The target is a YdhG-like domain-containing protein from Conyzicola.

Target sequence: MDGAAAVDAYMAELDHPFSAEVQTVREYILAAHPLVTERIKWKSPSFHVGPDDLGAFELRPTEFLRLILVFPNGLVDDPTGLMRGTWADRRELRFTSAEDVADKRFALQHVVRDWVALL

Starting binder sequence: MDIDEALEKLEEILGVDVGNPLAEDPIEGEPKKGKKKKNYKIYRSFKRLGDKSIIEFIIIDEDEKKKKRIRISPEGVEIEEE

Predicted complex (target, then binder):
């Protein structure tokens, strides 16, 4: 099964208050750079470029939408404070509404493009 | 073994959901449907070593005061009990 089809199947079964926002964030990430593709990994919709994992949704919390990004080649600039956490090579994004997702689109896509540039 | 296959088998054995290991905040064990509630505290960790991923779960049974360490790597699944 190709990655997009696997994520579509996952989304069809997903019972989450922010499922529509998951779809929007998914679209923003894929649109940010043509090399980014998707699959199911860690039991979650995830994104990657070849063997390098960009990150994945973590959908256990229902009070917000959580996305975890992994930075194998170093953290990128985050001037708007989009990302949370202090891990060496991982950061968390949270989205709380459709408006919040829309407000964060540019910053998210910039992070994805910078991530790809460091490969 | 595929990492997602390993996670499924682990959850079946434990009777609880262990969550996505990229998120390292501790969680309580949520019982799978039809399973007994268990008073578990679950610590998750994810580490990259080159192109390999190593996932660890530390599962503490708060009632029985027992600890399991589960390590998932390209070499397989290792379980240590205390």
């Amino acid at each position: 099964m190709d990655g997009a089809a696997a994520v579509d199947a996952y989304m069809a079964e997903l019972d989450h208050p922010f499922s529509a926002e998951v779809q929007t964030v998914r679209e923003y990430i894929l649109a940010a750079h043509p090399l980014v593709t998707e699959r199911i990994k860690w039991k979650s919709p995830s994104f990657h470029v070849g063997p390098d994992d960009l990150g994945a949704f973590e959908l256990r919390p229902t009070e917000f939408l959580r996305l975890i990004l992994v930075f194998p080649n170093g953290l990128v600039d985050d001037p708007t404070g989009l990302m949370r956490g202090t891990w060496a090579d991982r950061r968390e994004l949270r989205f709380t509404s459709a408006e919040d997702v829309a407000d964060k689109r540019f910053a998210l896509q910039h992070v994805v493009r910078d991530w790809v540039a460091l490969l | 073994m595929d990492i997602d296959e390993a996670l499924e088998k682990l959850e079946e054995i434990l009777g609880v959901d262990v969550g996505n290991p990229l998120a390292e905040d501790p969680i309580e064990g949520e019982p799978k449907k039809g399973k007994k509630k268990k008073n578990y505290k679950i610590y998750r960790s994810f580490k990259r070593l080159g192109d390999k991923s190593i996932i660890e779960f530390i599962i503490i049974d708060e009632d029985e005061k027992k600890k399991k360490r589960i390590r998932i790597s390209p070499e397989g699944v290792e379980i240590e009990e205390e």

All structures and effects described here are computed predictions, and none has been confirmed by experiment.

## Mutant 1: L7W

What does L7W, in the binder's first helix, do? It is predicted to be deleterious. Leu7 rests against the target's Trp42 and Lys43, whereas the mutant cannot be placed reliably on the target. The indole ring may be too bulky for this space.

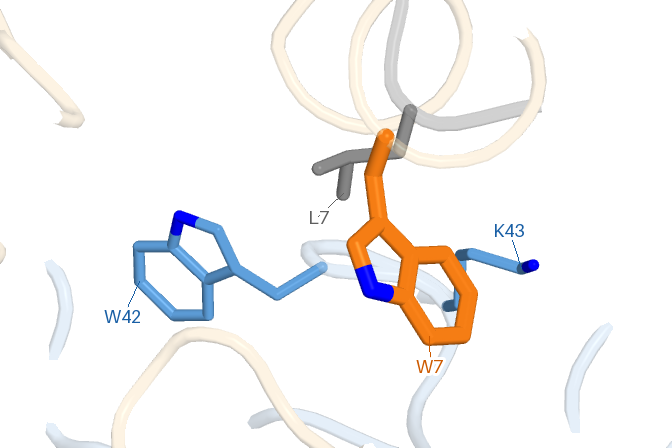
L7W, overlaid on the parent's pose beside target Trp42 and Lys43, with the old side chain gray, the new one orange and target residues blue. In every panel, a dashed line is a polar contact in that particular model; the text follows the consensus of the predictions, so the two can differ.

## Mutant 2: D4Y and E24L

How does the binder fare with D4Y in the first helix and E24L in a loop? It is predicted to bind more weakly, and its position becomes uncertain. In the parent sequence, Asp4 hydrogen-bonds to the backbone of target Trp42 and Lys43, while Glu24 forms a hydrogen bond with target Trp87 and a salt bridge with Arg90. Both carboxylates disappear, so either loss could be responsible.

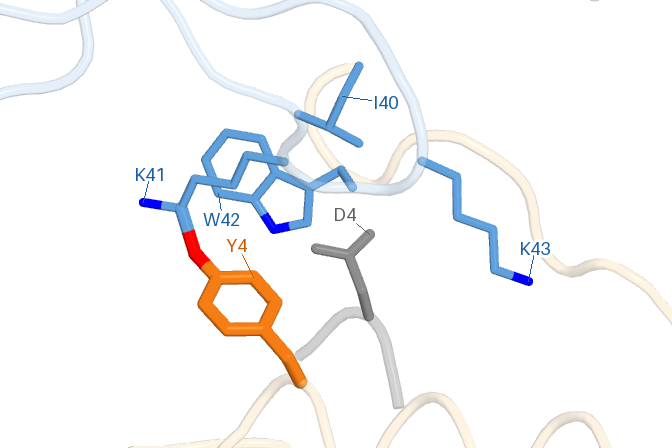
D4Y near target Lys41, Trp42 and Lys43.

## Mutant 3: P21L

What follows from the loop substitution P21L? The predicted effect is deleterious. Pro21 lies against target Trp42, and no dependable binding mode emerges with leucine. Proline stacks well on aromatic rings and restrains the backbone, and either property may matter here.

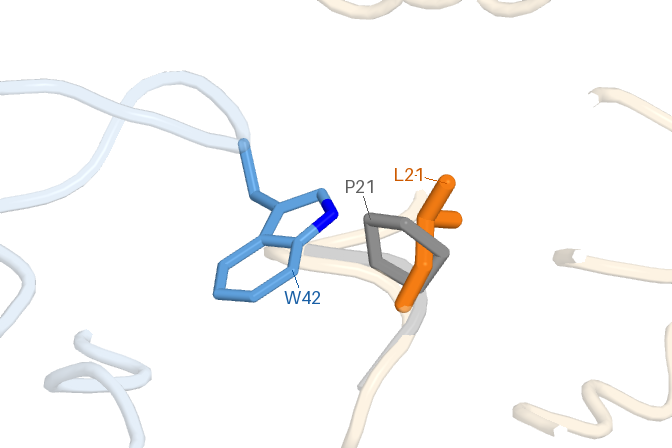
P21L beside target Trp42.

## Mutant 4: D4E and K36D

What happens when D4E is paired with the loop substitution K36D? Weaker binding is predicted, with no reliable placement. Binder Lys36 has no lasting contact with the target. Glu4 keeps the charge of Asp4, but its extra length could spoil the hydrogen bonds to the target backbone, although the charge reversal at 36 may also contribute.

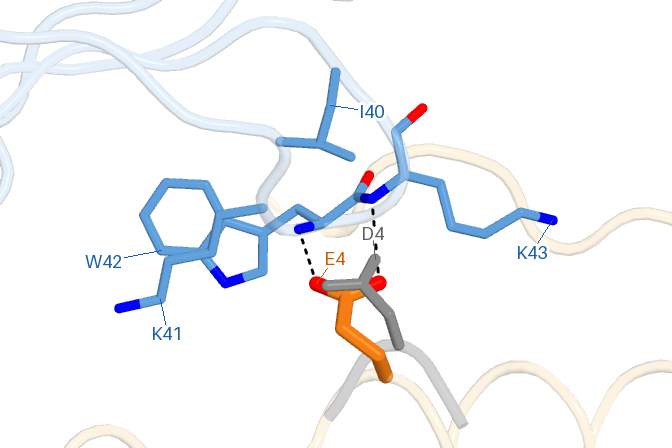
D4E near target Lys41, Trp42 and Lys43.

## Mutant 5: L22Y

How does L22Y affect the loop? It is predicted to be deleterious. Leu22 nestles among the target's Trp42, Ile68 and Val70, but the tyrosine mutant finds no convincing fit. This hydrophobic patch probably suits a compact aliphatic group better than a large ring with a hydroxyl.

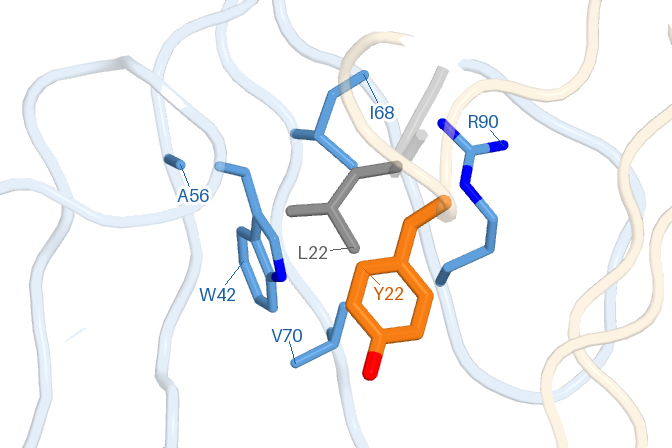
L22Y among target Trp42, Ile68 and Val70.

## Mutant 6: E24D and R44Q

What comes of combining E24D with R44Q, in the binder's first strand? This mutant is predicted to bind more weakly. Glu24 engages target Trp87 and Arg90, and Arg44 sits near the like-charged target Arg66. Removing that repulsion might seem helpful, but the modelled complex is too uncertain to show what either new residue does.

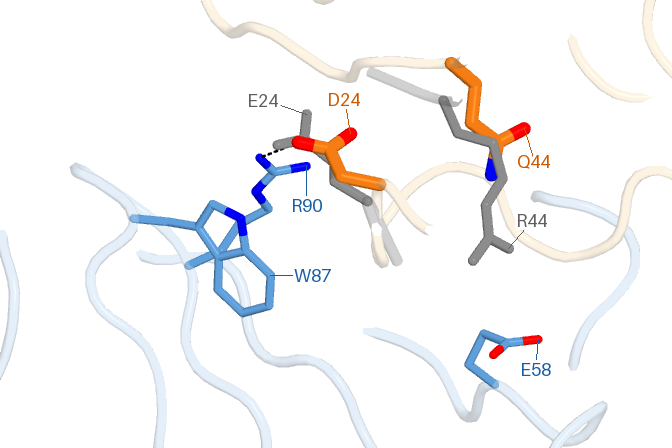
E24D and R44Q with target Glu58, Trp87 and Arg90.

## Mutant 7: E24D

What does E24D do alone? It is predicted to be beneficial, and the mutant becomes the parent sequence. Asp24 gives up the salt bridge to target Arg90, but keeps the hydrogen bond to Trp87 and now lies against that ring. Binder Asp17 also gains a backbone hydrogen bond to target Arg60. The shorter side chain may let the loop settle better. By inference, the previous setback came from R44Q, alone or in combination.

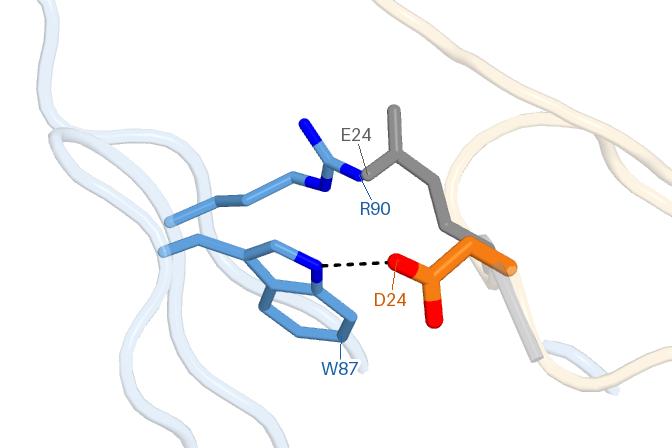
E24D beside target Trp87 and Arg90.

## Mutant 8: F46D

What is the effect of F46D, in the first strand? The prediction is weaker binding. Like Phe46, Asp46 touches target Arg90 and hydrogen-bonds to it through the backbone. However, binder Leu22 loses contact with target Val70, and binder Arg48 with target Pro72. The aromatic ring may support the surrounding packing in a way a small, charged group cannot.

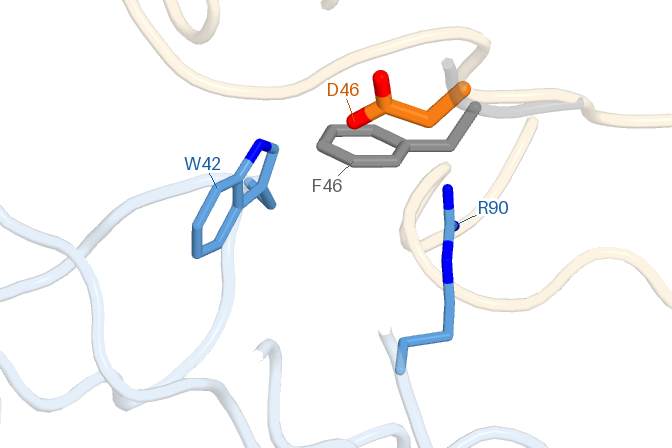
F46D near target Trp42 and Arg90.

## Mutant 9: A23G and I55M

How do A23G in the loop and I55M in the second strand perform together? The pair is predicted to be deleterious. Ala23 rests on target Glu58, whereas Gly23 only grazes Ile68. Position 55 just brushes target Trp42 with either side chain. Binder Asp24 gains a salt bridge to target Arg90, while binder Arg48 loses one to Asp89. Glycine may loosen the loop, but its effect is not isolated.

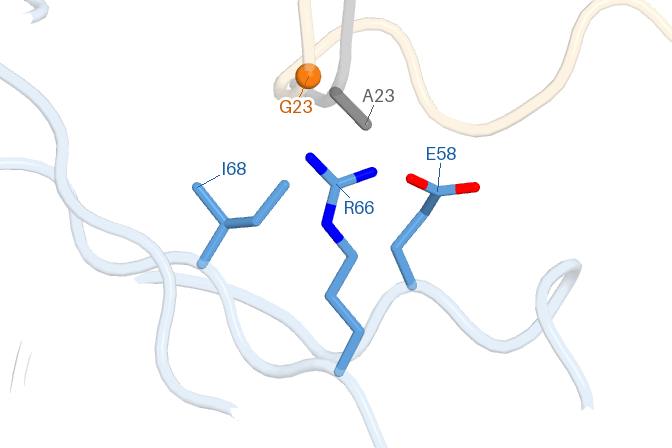
A23G near target Glu58, Arg66 and Ile68.

## Mutant 10: L22Y

What does L22Y do now that Asp24 is present? It is predicted to be strongly deleterious. In this parent, Leu22 adds a backbone hydrogen bond with target Arg90 to its hydrophobic contacts. Tyrosine again leaves the binder without a reliable position, suggesting that the site still cannot accommodate it.

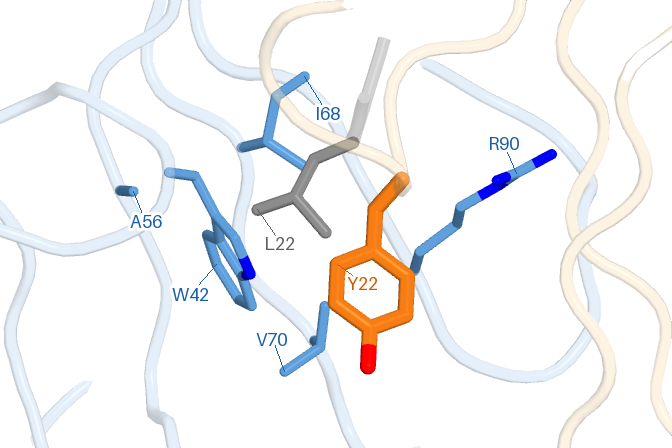
L22Y with target Trp42, Ile68, Val70 and Arg90.

## Mutant 11: L22R

And what about L22R? Much weaker binding is predicted, and no trustworthy complex forms. Arginine would bring a long, charged side chain into leucine's place among target Trp42, Ile68 and Val70, close to the positive Arg90. As with tyrosine, extra size and polarity are the likely problems.

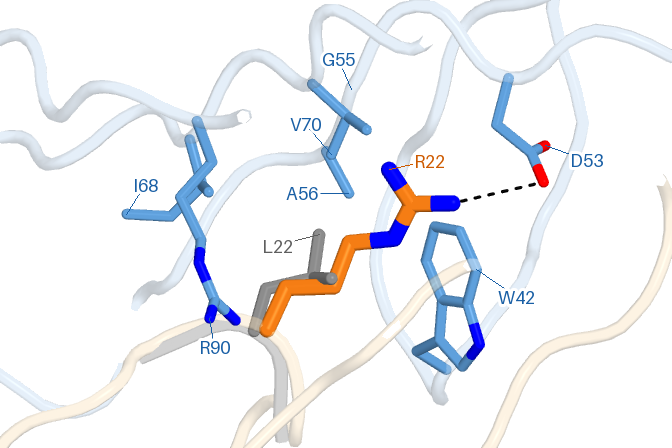
L22R with target Trp42, Ile68, Val70 and Arg90.

## Mutant 12: G19Y

How does the loop respond to G19Y? The substitution is predicted to be highly deleterious. Gly19 only skims target Arg60, yet the mutant's placement is unresolved. That faint contact does not explain the result. The loop may need glycine's backbone freedom, or lack room for a ring.

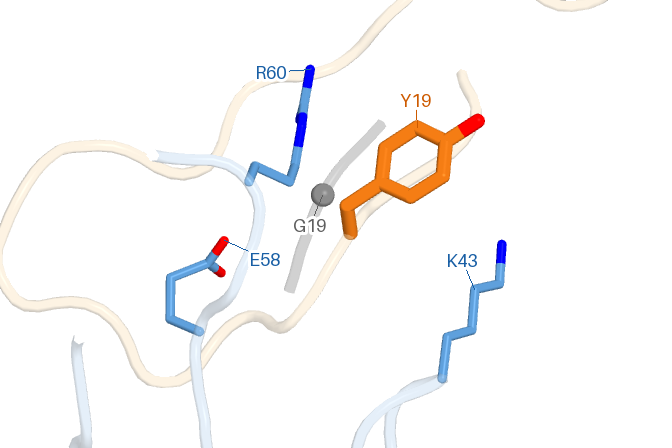
G19Y near target Lys43, Glu58 and Arg60.

## Mutant 13: F46W and S53E

What results from F46W in the first strand plus S53E in the second? The mutant is predicted to bind much more tightly and is the new parent sequence. Trp46 loses the backbone hydrogen bond to target Arg90, but spreads across Trp42 and Val70 as well as Arg90. Binder Ser53 has no steady contact, whereas Glu53 forms a salt bridge with target Lys41 and a hydrogen bond with Trp42. Broader hydrophobic cover and new polar bonds plausibly outweigh Glu53's closeness to the target's own Asp53 and the loss of binder Arg48's salt bridge to Asp89. Neither substitution can be credited separately.

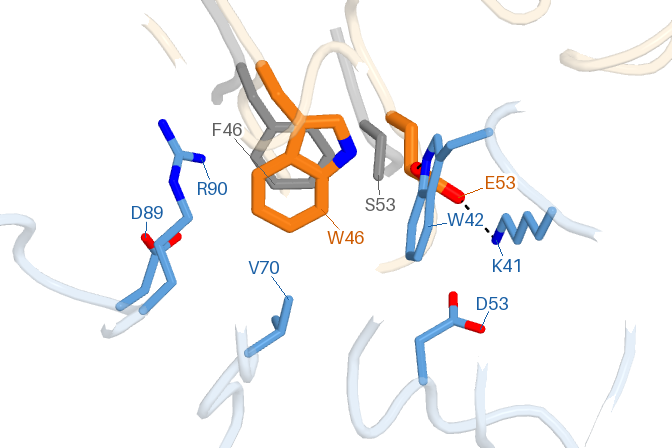
F46W and S53E with target Lys41, Trp42, Asp53, Val70 and Arg90.

## Mutant 14: N20A and I27M

What do the loop substitutions N20A and I27M do? Together they are predicted to weaken binding. Asn20 hydrogen-bonds to target Ser44 and the backbone of Phe57, while Ala20 retains only the contact with Glu58. Met27 lies against target Arg60, as Ile27 does. The missing amide is the likelier cause, and a new contact between binder Ala23 and target Ile68 apparently does not compensate.

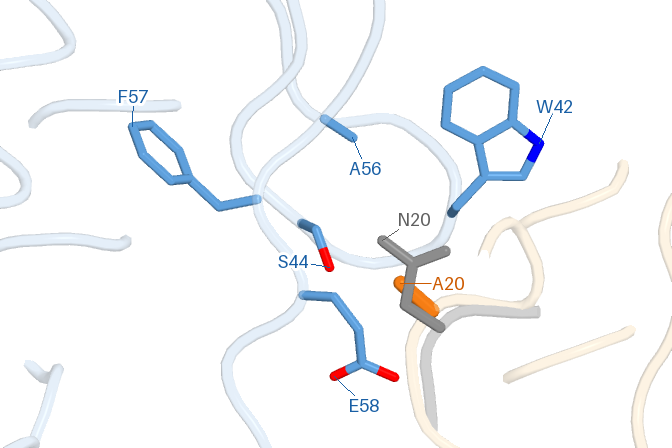
N20A near target Ser44, Phe57 and Glu58.

## Mutant 15: I27F and G29A

How do I27F and G29A, also in the loop, compare with the parent? They are predicted to be beneficial, and both are carried forward. Phe27 keeps the contact with target Arg60, and position 29 has no steady target contact before or after. Binder Asp25 gains a salt bridge to Arg60, and Ala23 reaches target Arg66. On the other hand, binder Asp17 and Glu28 lose their backbone hydrogen bonds to Arg60, and binder Arg44 moves near its like charge. An aromatic face may suit arginine, or alanine may stiffen the loop, but these effects cannot be separated.

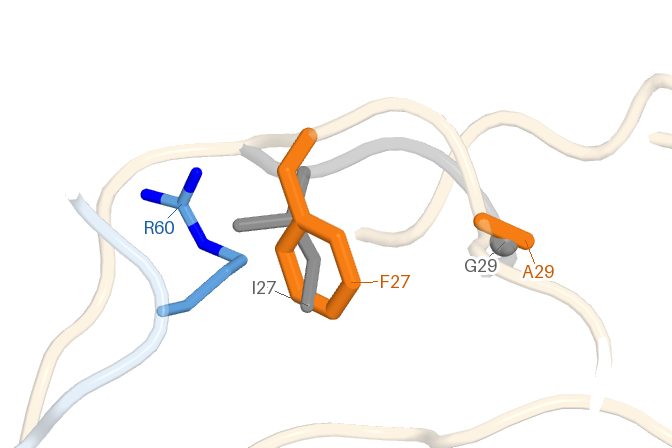
I27F and G29A with target Arg60.

## Mutant 16: D4M and E11K

What happens with D4M and E11K, both in the first helix? A large loss of affinity is predicted. Met4 touches target Ile40 and Lys41, but lacks Asp4's hydrogen bonds to the backbone of Trp42 and Lys43. Lys11 replaces Glu11's salt bridge to target Lys43 with a like-charge encounter. Both changes remove acidic groups facing a lysine-rich stretch, so both could contribute.

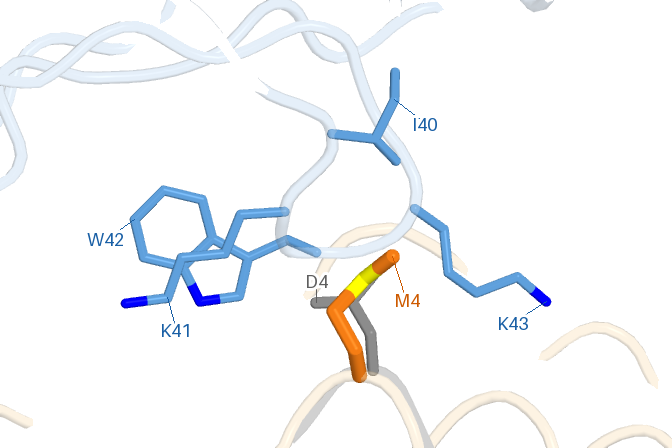
D4M near target Ile40, Lys41, Trp42 and Lys43.

## Mutant 17: N20R and F27H

What is the effect of N20R together with F27H in the loop? The mutant is predicted to bind far more weakly. Arg20 trades asparagine's hydrogen bonds with target Ser44 and Phe57 for one to the backbone of Lys43, whose positive charge it approaches. His27 still rests on target Arg60. Elsewhere, binder Glu11 no longer lies against target Lys43, Ala23 leaves Arg66, and Arg44 loses a salt bridge to Glu58. As with alanine, losing Asn20's bonds is a plausible cause, though His27 may share responsibility.

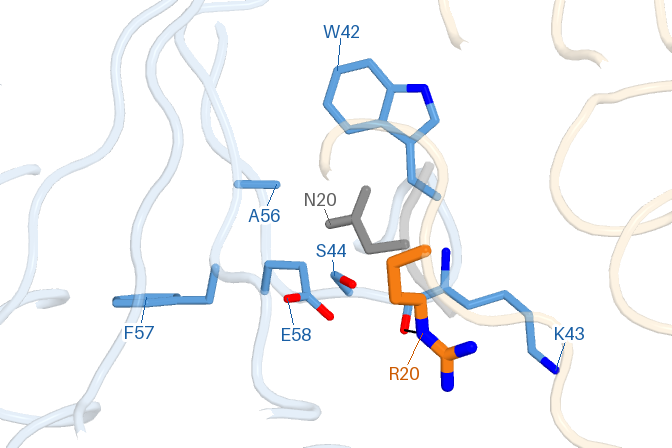
N20R near target Lys43, Ser44, Phe57 and Glu58.

## What the target wants

The best design is mutant 15, which carries E24D, I27F, G29A, F46W and S53E. It has a confidently modelled interface and is predicted to bind much more tightly than the starting binder.

Final binder sequence: MDIDEALEKLEEILGVDVGNPLADDPFEAEPKKGKKKKNYKIYRSWKRLGDKEIIEFIIIDEDEKKKKRIRISPEGVEIEEE

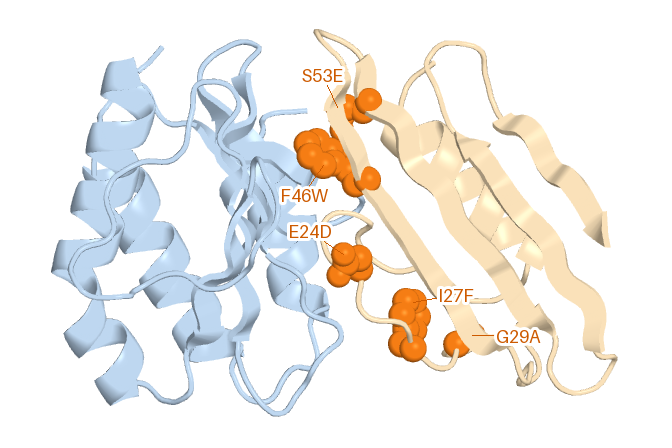
The final complex, with the target pale blue, the binder pale orange and side chains that differ from the start shown as orange spheres.

The predictions favor a hydrophobic cluster around target Trp42, made of binder Leu7, Pro21, Leu22 and a large aromatic residue at 46. Leu22 also covers target Ile68 and Val70. Around this core they favor acidic side chains: binder Asp4, Glu8, Glu11 and Glu53 toward the target stretch from Lys41 to Lys43, Asp24 against Trp87, and Asp25 toward Arg60 and Arg66. Binder Asn20 supplies a small amide for target Ser44 and the Phe57 backbone, and Phe27 offers a flat surface to Arg60. Support for several of these choices comes only from paired substitutions or modelled contacts.

The predictions disfavor added bulk at binder positions 7, 19, 21 and 22, and a small acid at 46. Less certainly, they also argue against replacing Asp4, Asn20 or Arg44, putting glycine at 23, or adding positive charge near target Lys43.